The site addressed here on YdaF, a putative ribosomal N-acetyltransferase from Acidimicrobiaceae, poses a problem of mixed chemistry. A helix bearing both charged and nonpolar side chains lies near a loop rich in proline and tryptophan, so a binder must cover greasy patches without stranding polar groups. All structures and binding effects below are model predictions, and experiments might show otherwise.

Target sequence: MLRPLRDTDFDRWNEVRVRCGDWLTQWEPLPPEGWGDPNGKRLYQSRCVAREQESRLGSAYAFGVFLEDNFIGEANLSGIQRGPVQTANIGYWIDKERAGKGYIPEAVAVIFKFAFEDLGLHRIAISIVPRNEPSHGVITKLGIRHEGIAVRYIEINGAWEDHDIFAITVEEWIERRRFFMDNFILRTPHR

Starting 91-residue minibinder: MSSFYRKLAAIELSKEDFEKLEKLLEELKEKAEKDKNDDIVVVKPELDDDEGPMINFLAIFPNFGNITSYLFNFYYDKKSGKYYLLIEQNN

In silico complex, binder last:
């Protein structure tokens, strides 16, 4: 199940972030010097307020991923551009103990449906550091087209890293809608 | 792990500058609410005991159909005794 994170989800969110540690943060930008605790309650609450307003204004949609009320990760739709571009990006992460079990592919497929059918976007992109094998596993399961390499695109854990760029357009979504519905969206066994 | 918020900057503020910004942000909050301006959201979170002042300021910058949001957190760090502005970007 996908829903926005609330103030009351902090303890569950924090437990996963702290326990997973470098397994997650090795794929994330370093906080600037002086940032404080990126897993702290003050900044978490601040982000919850911001996420709610961004969703209301259509600028981004952030979701917690839940398995029977258990928090297991996040997936978001961000970088929404309208006008002649009509694109957005998807990012995701999952609890190390839940990885590789098909939960993120299901979440991403639901976000594709939302983005193309409810928001009317034309294109969705996902960028992944080449050596990030767990994140590439999601792409492989979904069968998303590789477009190329963005050279030193984003600073990750202290270094400017190349990213593989993957994308799906609304035309590809329409052509493959049955595949996504049958294998990821409707297949979910009661969960 | 991509497309999550980027942590752009952490900027130390003087107490005087923090207090000026706090007053300005209260004025902006009132004006945005009166004008129904959704591009600016100012919130003072209710915080647990002994926490210093904190103000969230979310600014939305439309640019030819592109919507960029910035979250500015103004807060006092009681442990260090310093005032901070933290800047995050989503988009």
């Amino acid at each position: 199940m996908l829903r926005p994170l609330r103030d009351t989800d902090f303890d569950r969110w924090n437990e996963v972030r702290v326990r997973c540690g470098d397994w997650l943060t090795q794929w994330e930008p370093l906080p600037p010097e002086g940032w404080g605790d990126p897993n702290g309650k003050r900044l978490y609450q601040s982000r919850c307020v911001a996420r709610e307003q961004e969703s209301r204004l259509g600028s981004a949609y952030a979701f917690g991923v839940f398995l029977e009320d258990n928090f297991i990760g996040e997936a978001n739709l961000s970088g929404i551009q309208r006008g002649p571009v009509q694109t957005a990006n998807i990012g995701y992460w999952i609890d190390k103990e839940r990885a590789g079990k098909g939960y993120i592919p299901e979440a991403v497929a639901v976000i594709f449906k939302f983005a193309f059918e409810d928001l009317g976007l034309h294109r969705i992109a996902i960028s992944i550091v080449p050596r990030n094998e767990p994140s590439h596993g999601v792409i492989t399961k979904l069968g998303i087209r590789h477009e190329g390499i963005a050279v030193r695109y984003i600073e990750i854990n202290g270094a400017w890293e190349d990213h593989d760029i993957f994308a799906i357009t609304v035309e590809e979504w329409i052509e493959r809608r049955r595949f996504f519905m049958d294998n990821f969206i409707l297949r979910t066994p009661h969960r | 792990m991509s497309s999550f918020y980027r942590k752009l900057a952490a900027i130390e503020l003087s107490k005087e500058d923090f207090e000026k910004l706090e007053k300005l942000l209260e004025e902006l909050k009132e004006k945005a609410e009166k004008d129904k301006n959704d591009d600016i959201v100012v919130v003072k979170p209710e915080l647990d005991d002994d926490e210093g002042p904190m103000i969230n300021f979310l600014a939305i910058f439309p640019n030819f159909g592109n919507i960029t949001s910035y979250l500015f957190n103004f807060y006092y760090d009681k442990k260090s005794g310093k005032y901070y502005l933290l800047i995050e970007q989503n988009n």

Each design modifies the parent sequence, meaning the best so far. Residues belong to the binder unless marked as the target's.

## Design 1: positions 67 and 88

Tyrosine replaces Ile67, which rests on target Ser59, and tryptophan replaces Glu88, which lies against target Trp35. If these substitutions were made, binding would probably be severely compromised. No reliable complex emerges, so contacts cannot explain the loss, though either ring may be too bulky.

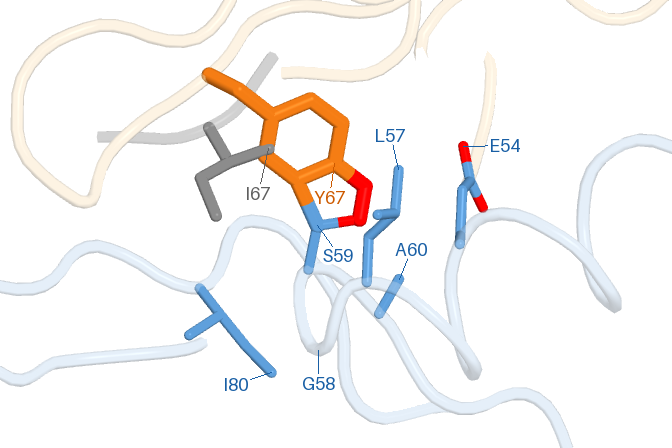
Tyrosine in place of Ile67 near target Ser59 and Ile80, with old side chains gray, new ones orange and target residues blue. The close-ups each come from a single predicted structure, whose polar contacts are dashed; the text follows the consensus of the predictions, so the two can differ.

## Design 2: positions 7, 8 and 38

Proline replaces Lys7, which contacts target Pro31, Pro32 and Trp35. Isoleucine replaces Leu8, which grazes target Pro32 and Trp35, and lysine replaces Asp38, beside target Leu57. The computed call on binding is neutral, and the parent sequence stays. All keep their partners, and Pro7 adds target Pro29, suggesting that this patch needs nonpolar contact more than charge.

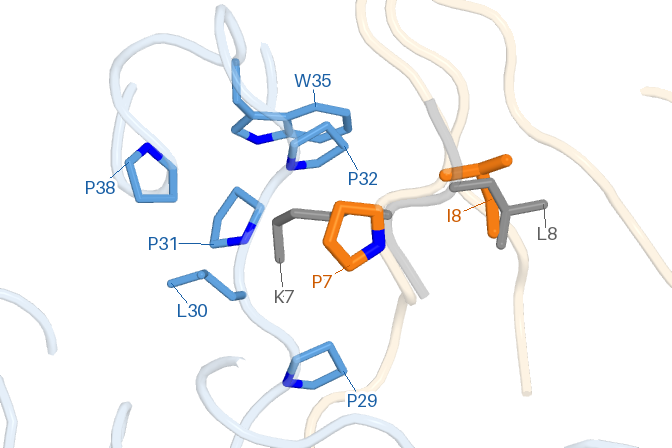
Proline in place of Lys7 and isoleucine in place of Leu8, near target Pro31, Pro32 and Trp35.

## Design 3: positions 7, 65 and 91

Arginine replaces Lys7 at the proline-rich loop. Leucine replaces Gly65, whose backbone bonds to target Arg82, and glutamine replaces Asn91, which bonds to target Gly79. This binder is a comparable predicted hit to the parent sequence and is set aside. Arg7 and Leu65 lack lasting contacts, while Gln91 reaches target Asn89, Tyr153 and Ile154, perhaps offsetting the losses.

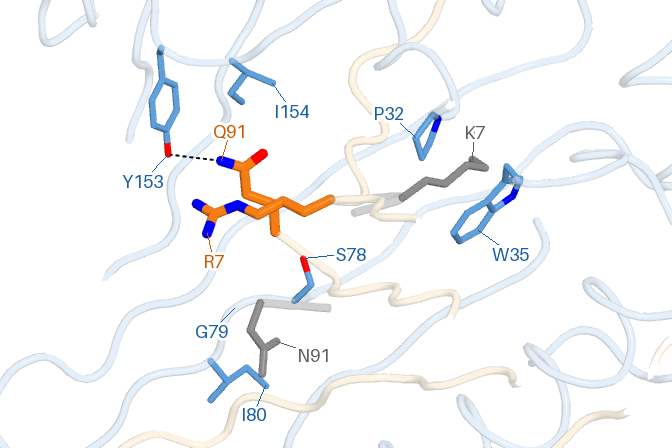
Glutamine in place of Asn91 and arginine in place of Lys7, with target Trp35, Gly79 and Tyr153.

## Design 4: positions 38 and 88

Glutamate replaces Asp38, beside target Leu57, and phenylalanine replaces Glu88, against target Trp35. Were the binder to take these on, the expected result would be a large loss of binding. No dependable pose is found. Both designs with an aromatic at 88 fare badly, which implicates that position without isolating it.

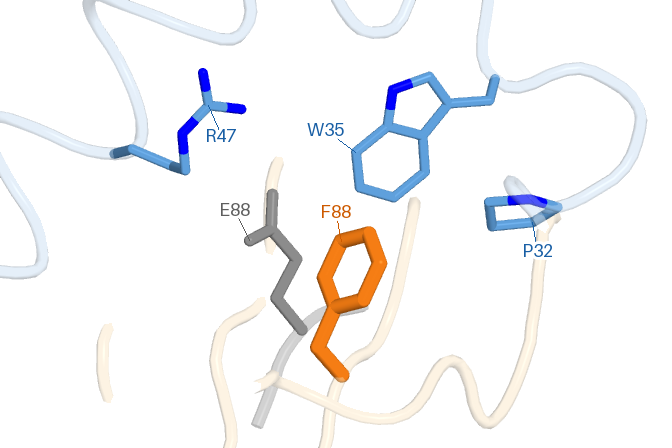
Phenylalanine in place of Glu88, near target Pro32, Trp35 and Arg47.

## Design 5: positions 56, 66 and 75

Glutamine replaces Asn56, which hydrogen-bonds to target Ser46. Alanine replaces Asn66, against target Gln81, and phenylalanine replaces Tyr75, against target Arg42. Binding would probably be untouched, so the parent sequence stands. Gln56 keeps the serine bond and reaches target Val49, while Ala66 makes only glancing contact. Phe75 still meets the arginine, suggesting that the tyrosine hydroxyl is dispensable.

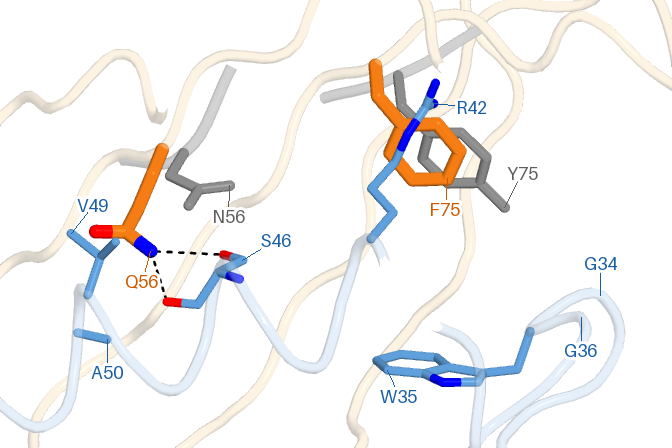
Glutamine in place of Asn56 and phenylalanine in place of Tyr75, near target Arg42, Ser46 and Val49.

## Design 6: positions 1 and 43

Glycine replaces Met1, which lies on target Trp27 and Trp93, and phenylalanine replaces Val43, which contacts target Val49. The computed call is favorable, and this becomes the parent sequence. Gly1 only brushes the target, while Phe43 spans target Ser46 and Val49, and Asn56 loses its serine bond. Broader coverage of the helix is a plausible cause, but a smaller terminus may also help.

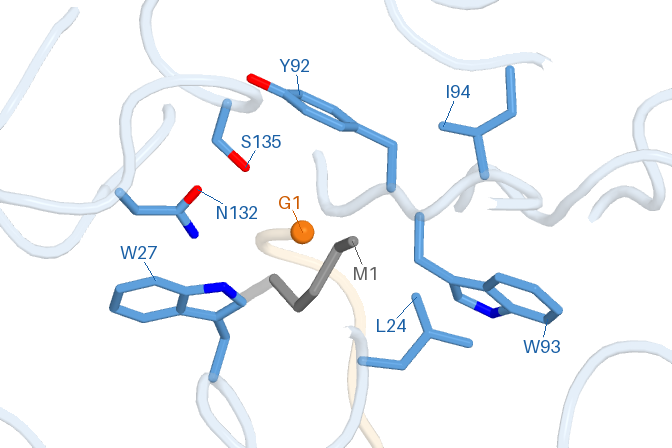
Glycine in place of Met1, near target Trp27, Tyr92 and Trp93.

## Design 7: positions 1 and 56

Methionine returns in place of Gly1, which skims target Trp27 and Tyr92, and glutamine replaces Asn56, now only loosely touching target Ser46. This is a weaker predicted hit than the parent sequence and is dropped. Met1 gains contacts, including target Tyr92 and Trp93. Gln56 engages target Ser46 and Val49, while Phe43 loses the serine. Glutamine was tolerated alongside Val43, so it may now compete with the larger ring, though methionine could also be responsible.

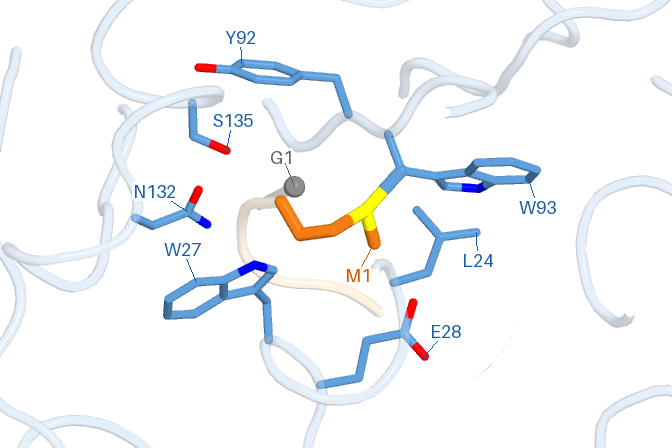
Methionine in place of Gly1, near target Glu28, Tyr92 and Trp93.

## Design 8: positions 2, 41 and 75

Asparagine replaces Ser2, which bonds to the backbone of target Tyr92. Methionine replaces Val41, against target Gln53, and threonine replaces Tyr75, against target Arg42. With these substitutions, the predicted result is improved binding, and all are carried forward. Asn2 meets target Ile154, Met41 extends to target Val49, and Thr75 hydrogen-bonds to the arginine. Longer nonpolar reach and a new polar bond could each contribute.

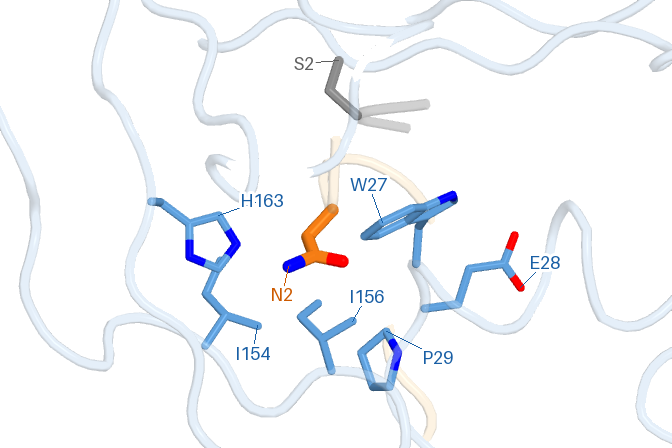
Asparagine in place of Ser2 near target Ile154, with the old binder overlaid on the new pose.

## Design 9: positions 3 and 66

Glycine replaces Ser3, which hydrogen-bonds to target Asn76, Ser78 and Gly91, and proline replaces Asn66, against target Gln81. Binding would probably be improved, making this the new parent sequence. Gly3 retains the backbone bonds to target Asn76 and Ser78, so the serine hydroxyl seems unnecessary. Pro66 covers target Gly79 as well as Gln81, and its ring may steady the binder's loop.

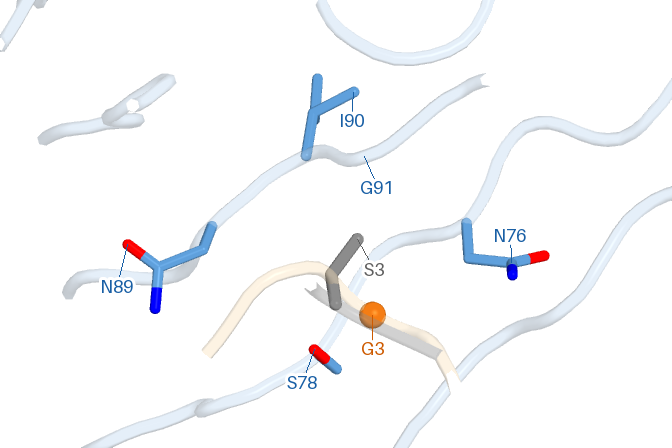
Glycine in place of Ser3, near target Asn76, Ser78 and Gly91.

## Design 10: positions 58 and 60

Phenylalanine replaces Leu58, which sits on target Ala50 and Gln53, and asparagine replaces Ile60, against target Glu54. The computed call is unfavorable, and neither is kept. Phe58 adds target Glu54 and Leu57, while Asn60 touches target Leu57 and bonds to Ser59. These added contacts do not explain the decline, though crowding or the cost of burying an amide might.

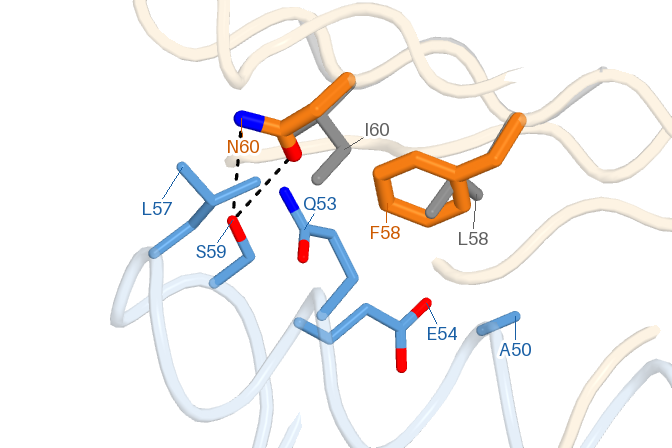
Phenylalanine in place of Leu58 and asparagine in place of Ile60, near target Gln53, Glu54 and Leu57.

## Design 11: positions 4 and 62

Glycine replaces Phe4, which contacts target Glu74, Asn76, Gly91, Tyr92 and Trp93. Phenylalanine replaces Pro62, which has no lasting target contact. This is a stronger predicted hit and takes over as the parent sequence. Gly4 gives up nearly all the ring's contacts, while Phe62 settles against target Leu57 and Ser59. Covering that leucine may outweigh the loss, or the terminus may fit better without bulk.

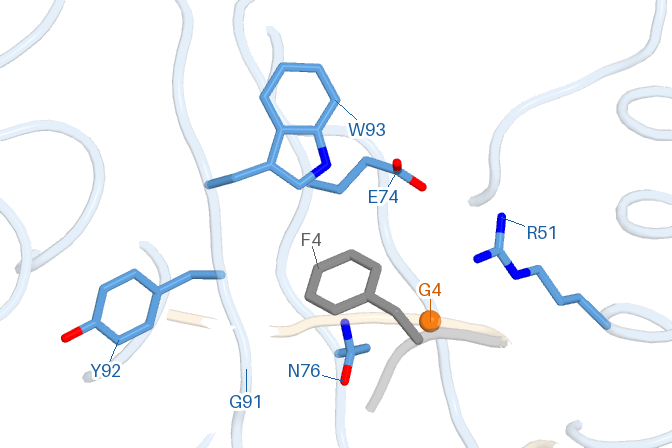
Glycine in place of Phe4, near target Asn76, Tyr92 and Trp93.

## Design 12: positions 5 and 7

Phenylalanine replaces Tyr5, which lies along target Arg47 and Arg51 and hydrogen-bonds to target Glu54. Proline replaces Lys7, on target Pro31, Pro32, Trp35 and Pro38. The expected result is no real change in binding, so the parent sequence remains. Phe5 loses the hydrogen bond but adds target Ala50, and Pro7 keeps all but target Pro38. Nonpolar contact appears sufficient at both positions.

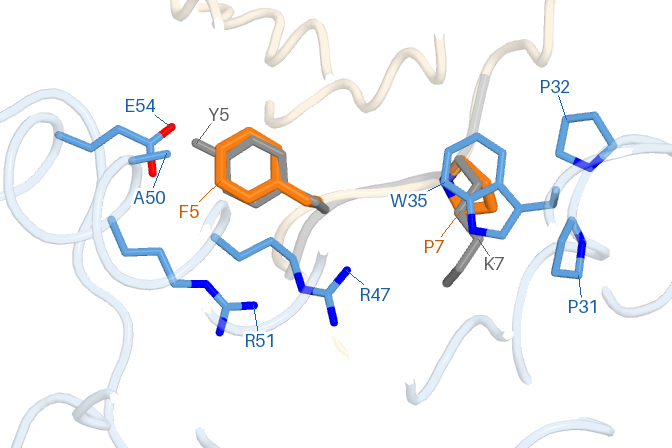
Phenylalanine in place of Tyr5 and proline in place of Lys7, with target Trp35, Arg47 and Glu54.

## Design 13: positions 61 and 84

Valine replaces Phe61, which makes no consistent target contact, and lysine replaces Tyr84, which grazes target Gly34. Binding would probably be badly compromised. No trustworthy complex is obtained, and the old contacts offer little explanation. These strand aromatics may support the binder's own fold.

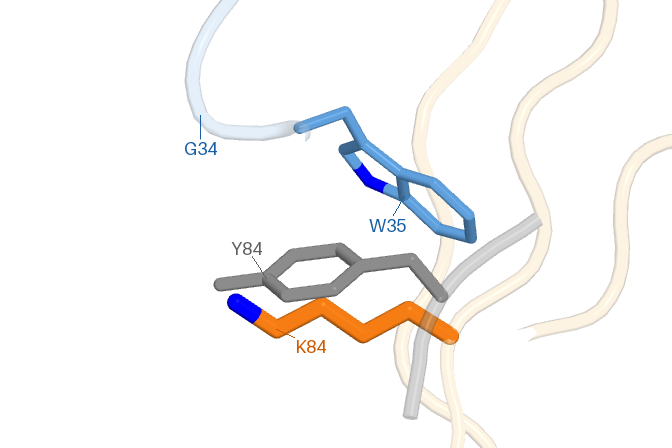
Lysine in place of Tyr84, near target Gly34 and Trp35.

## Design 14: positions 5, 45 and 54

Phenylalanine again replaces Tyr5, beside target Glu54. Asparagine replaces Pro45, against target Gln45 and Ser46, and leucine replaces Met54, against target Arg42. The computed call is strongly unfavorable. The binder cannot be placed with confidence. Since Phe5 was tolerated earlier, suspicion falls on losing proline's rigidity or methionine's flexible reach.

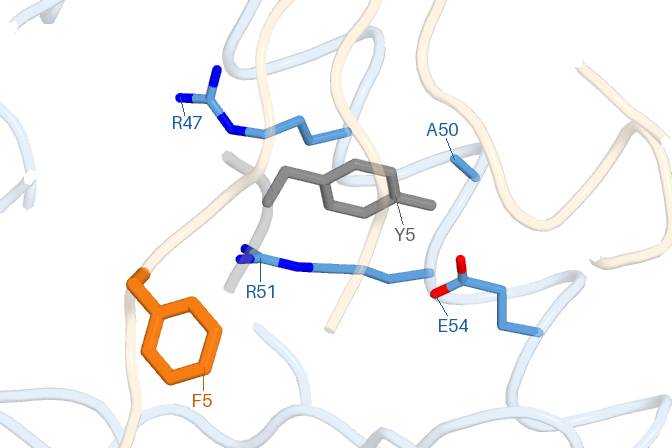
Phenylalanine in place of Tyr5 near target Arg47 and Glu54, with the variant overlaid on the earlier pose.

## Design 15: positions 51 and 60

Lysine replaces Glu51, which lightly touches target Arg42, and threonine replaces Ile60, against target Glu54. This is a far weaker predicted hit than the parent sequence. Neither new residue holds a target contact, and Pro53 loses its backbone bond to the arginine. Charge repulsion is plausible, and this is also another decline involving a polar residue at 60.

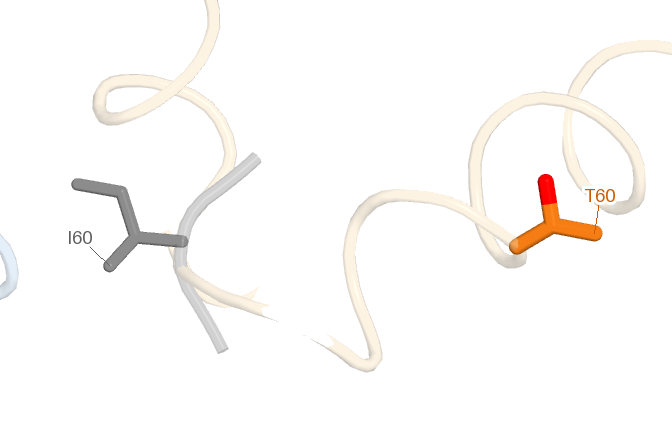
Threonine in place of Ile60, with the old binder overlaid on the new pose and no target residue close enough to draw.

## Design 16: positions 7 and 54

Proline replaces Lys7, beside target Trp35, and leucine replaces Met54, against target Arg42. The expected result is a large loss of binding. No credible pose remains. Pro7 was tolerated before, whereas both Leu54 designs fare badly, suggesting that a branched side chain fits poorly here.

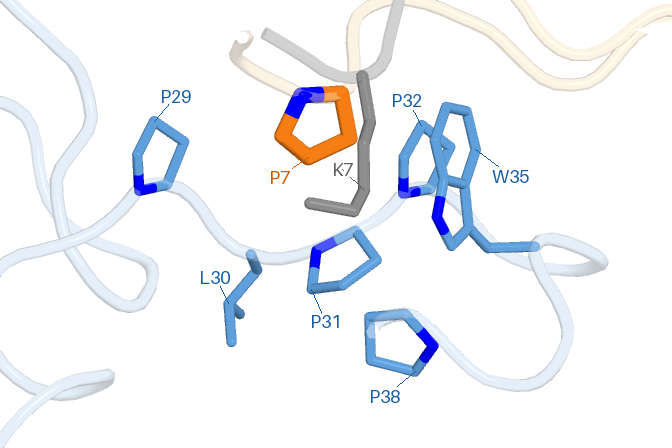
Proline in place of Lys7, near target Pro31, Pro32 and Trp35.

## Design 17: positions 7 and 41

Proline replaces Lys7 at the same target loop, and valine returns in place of Met41, which spans target Val49 and Gln53. Binding would probably be much weaker. Pro7 makes the same contacts as in design 12, but Val41 no longer reaches target Val49. The shorter side chain is the likelier cause, consistent with the gain when methionine arrived.

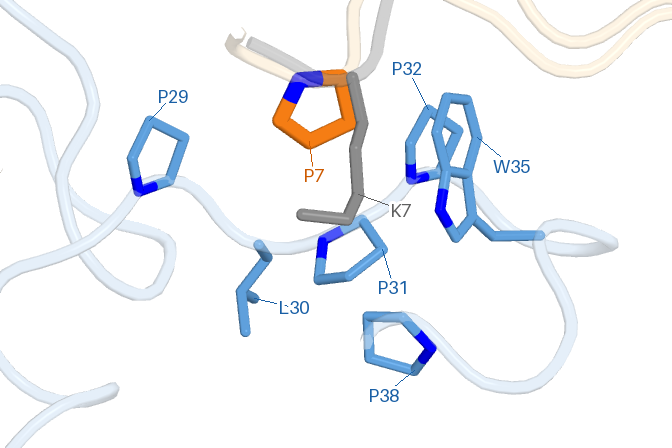
Proline in place of Lys7, beside target Pro32, Trp35 and Pro38.

## Design 18: positions 46 and 69

Glutamine replaces Glu46, which skims target Gln45, and glutamate replaces Ser69, which hydrogen-bonds to target Glu54. The computed call is strongly unfavorable. Gln46 gains a backbone bond to target Gln45 and Glu69 bonds to target Ser59, but Glu69 also sits close to target Glu54. Repulsion between the carboxylates probably outweighs those bonds.

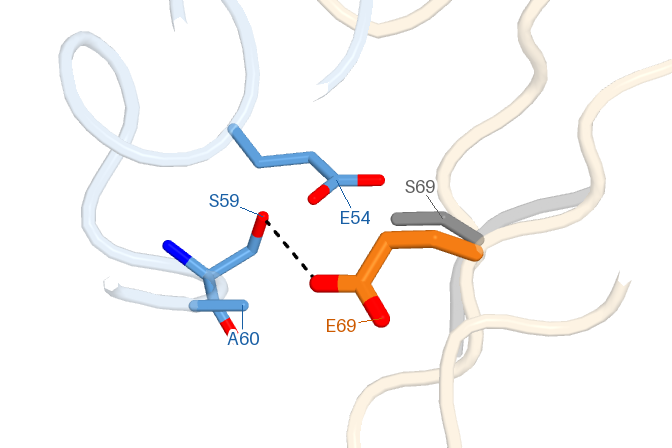
Glutamate in place of Ser69, near target Glu54, Ser59 and Ala60.

## What the target asks of a binder

Design 11 is the best overall, with a confidently modelled interface and a far better predicted result than the start. It carries Gly1, Asn2, Gly3, Gly4, Met41, Phe43, Phe62, Pro66 and Thr75.

Final sequence: GNGGYRKLAAIELSKEDFEKLEKLLEELKEKAEKDKNDDIMVFKPELDDDEGPMINFLAIFFNFGPITSYLFNFTYDKKSGKYYLLIEQNN

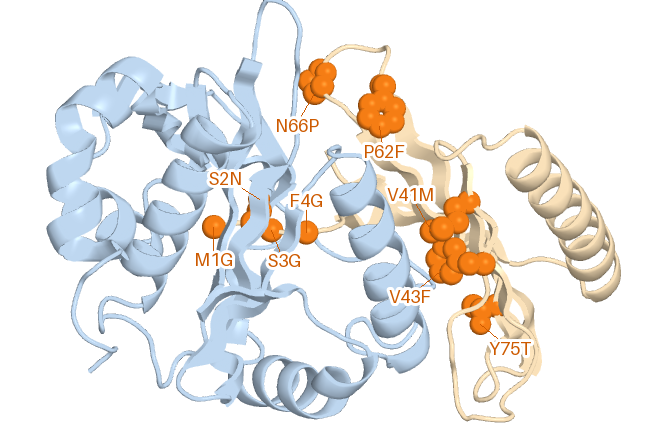
The final complex, with the target pale blue, the binder pale orange and side chains that differ from the start as orange spheres.

The predictions favor nonpolar coverage of the target helix from Ser46 to Leu57, supplied by Met41, Phe43, Leu58, Ile60 and Phe62. Around target Arg42 they favor flexible Met54, the hydroxyl of Thr75 and an acidic loop, where Asp49 forms a salt bridge. Target Glu54 suits neutral hydrogen-bond donors such as Ser69 and Asn90, while Glu88 pairs with target Arg47 and lies against target Trp35. Position 5 accepts either tyrosine or phenylalanine, position 7 lysine or proline, and glycines suit the amino terminus.

Because substitutions came in groups, the cautions are inferences. The predictions argue against aromatics at 88, leucine at 54, a short side chain at 41, polar residues at 60 and replacing Phe61 and Tyr84 together. They also disfavor positive charge near target Arg42 and negative charge beside target Glu54.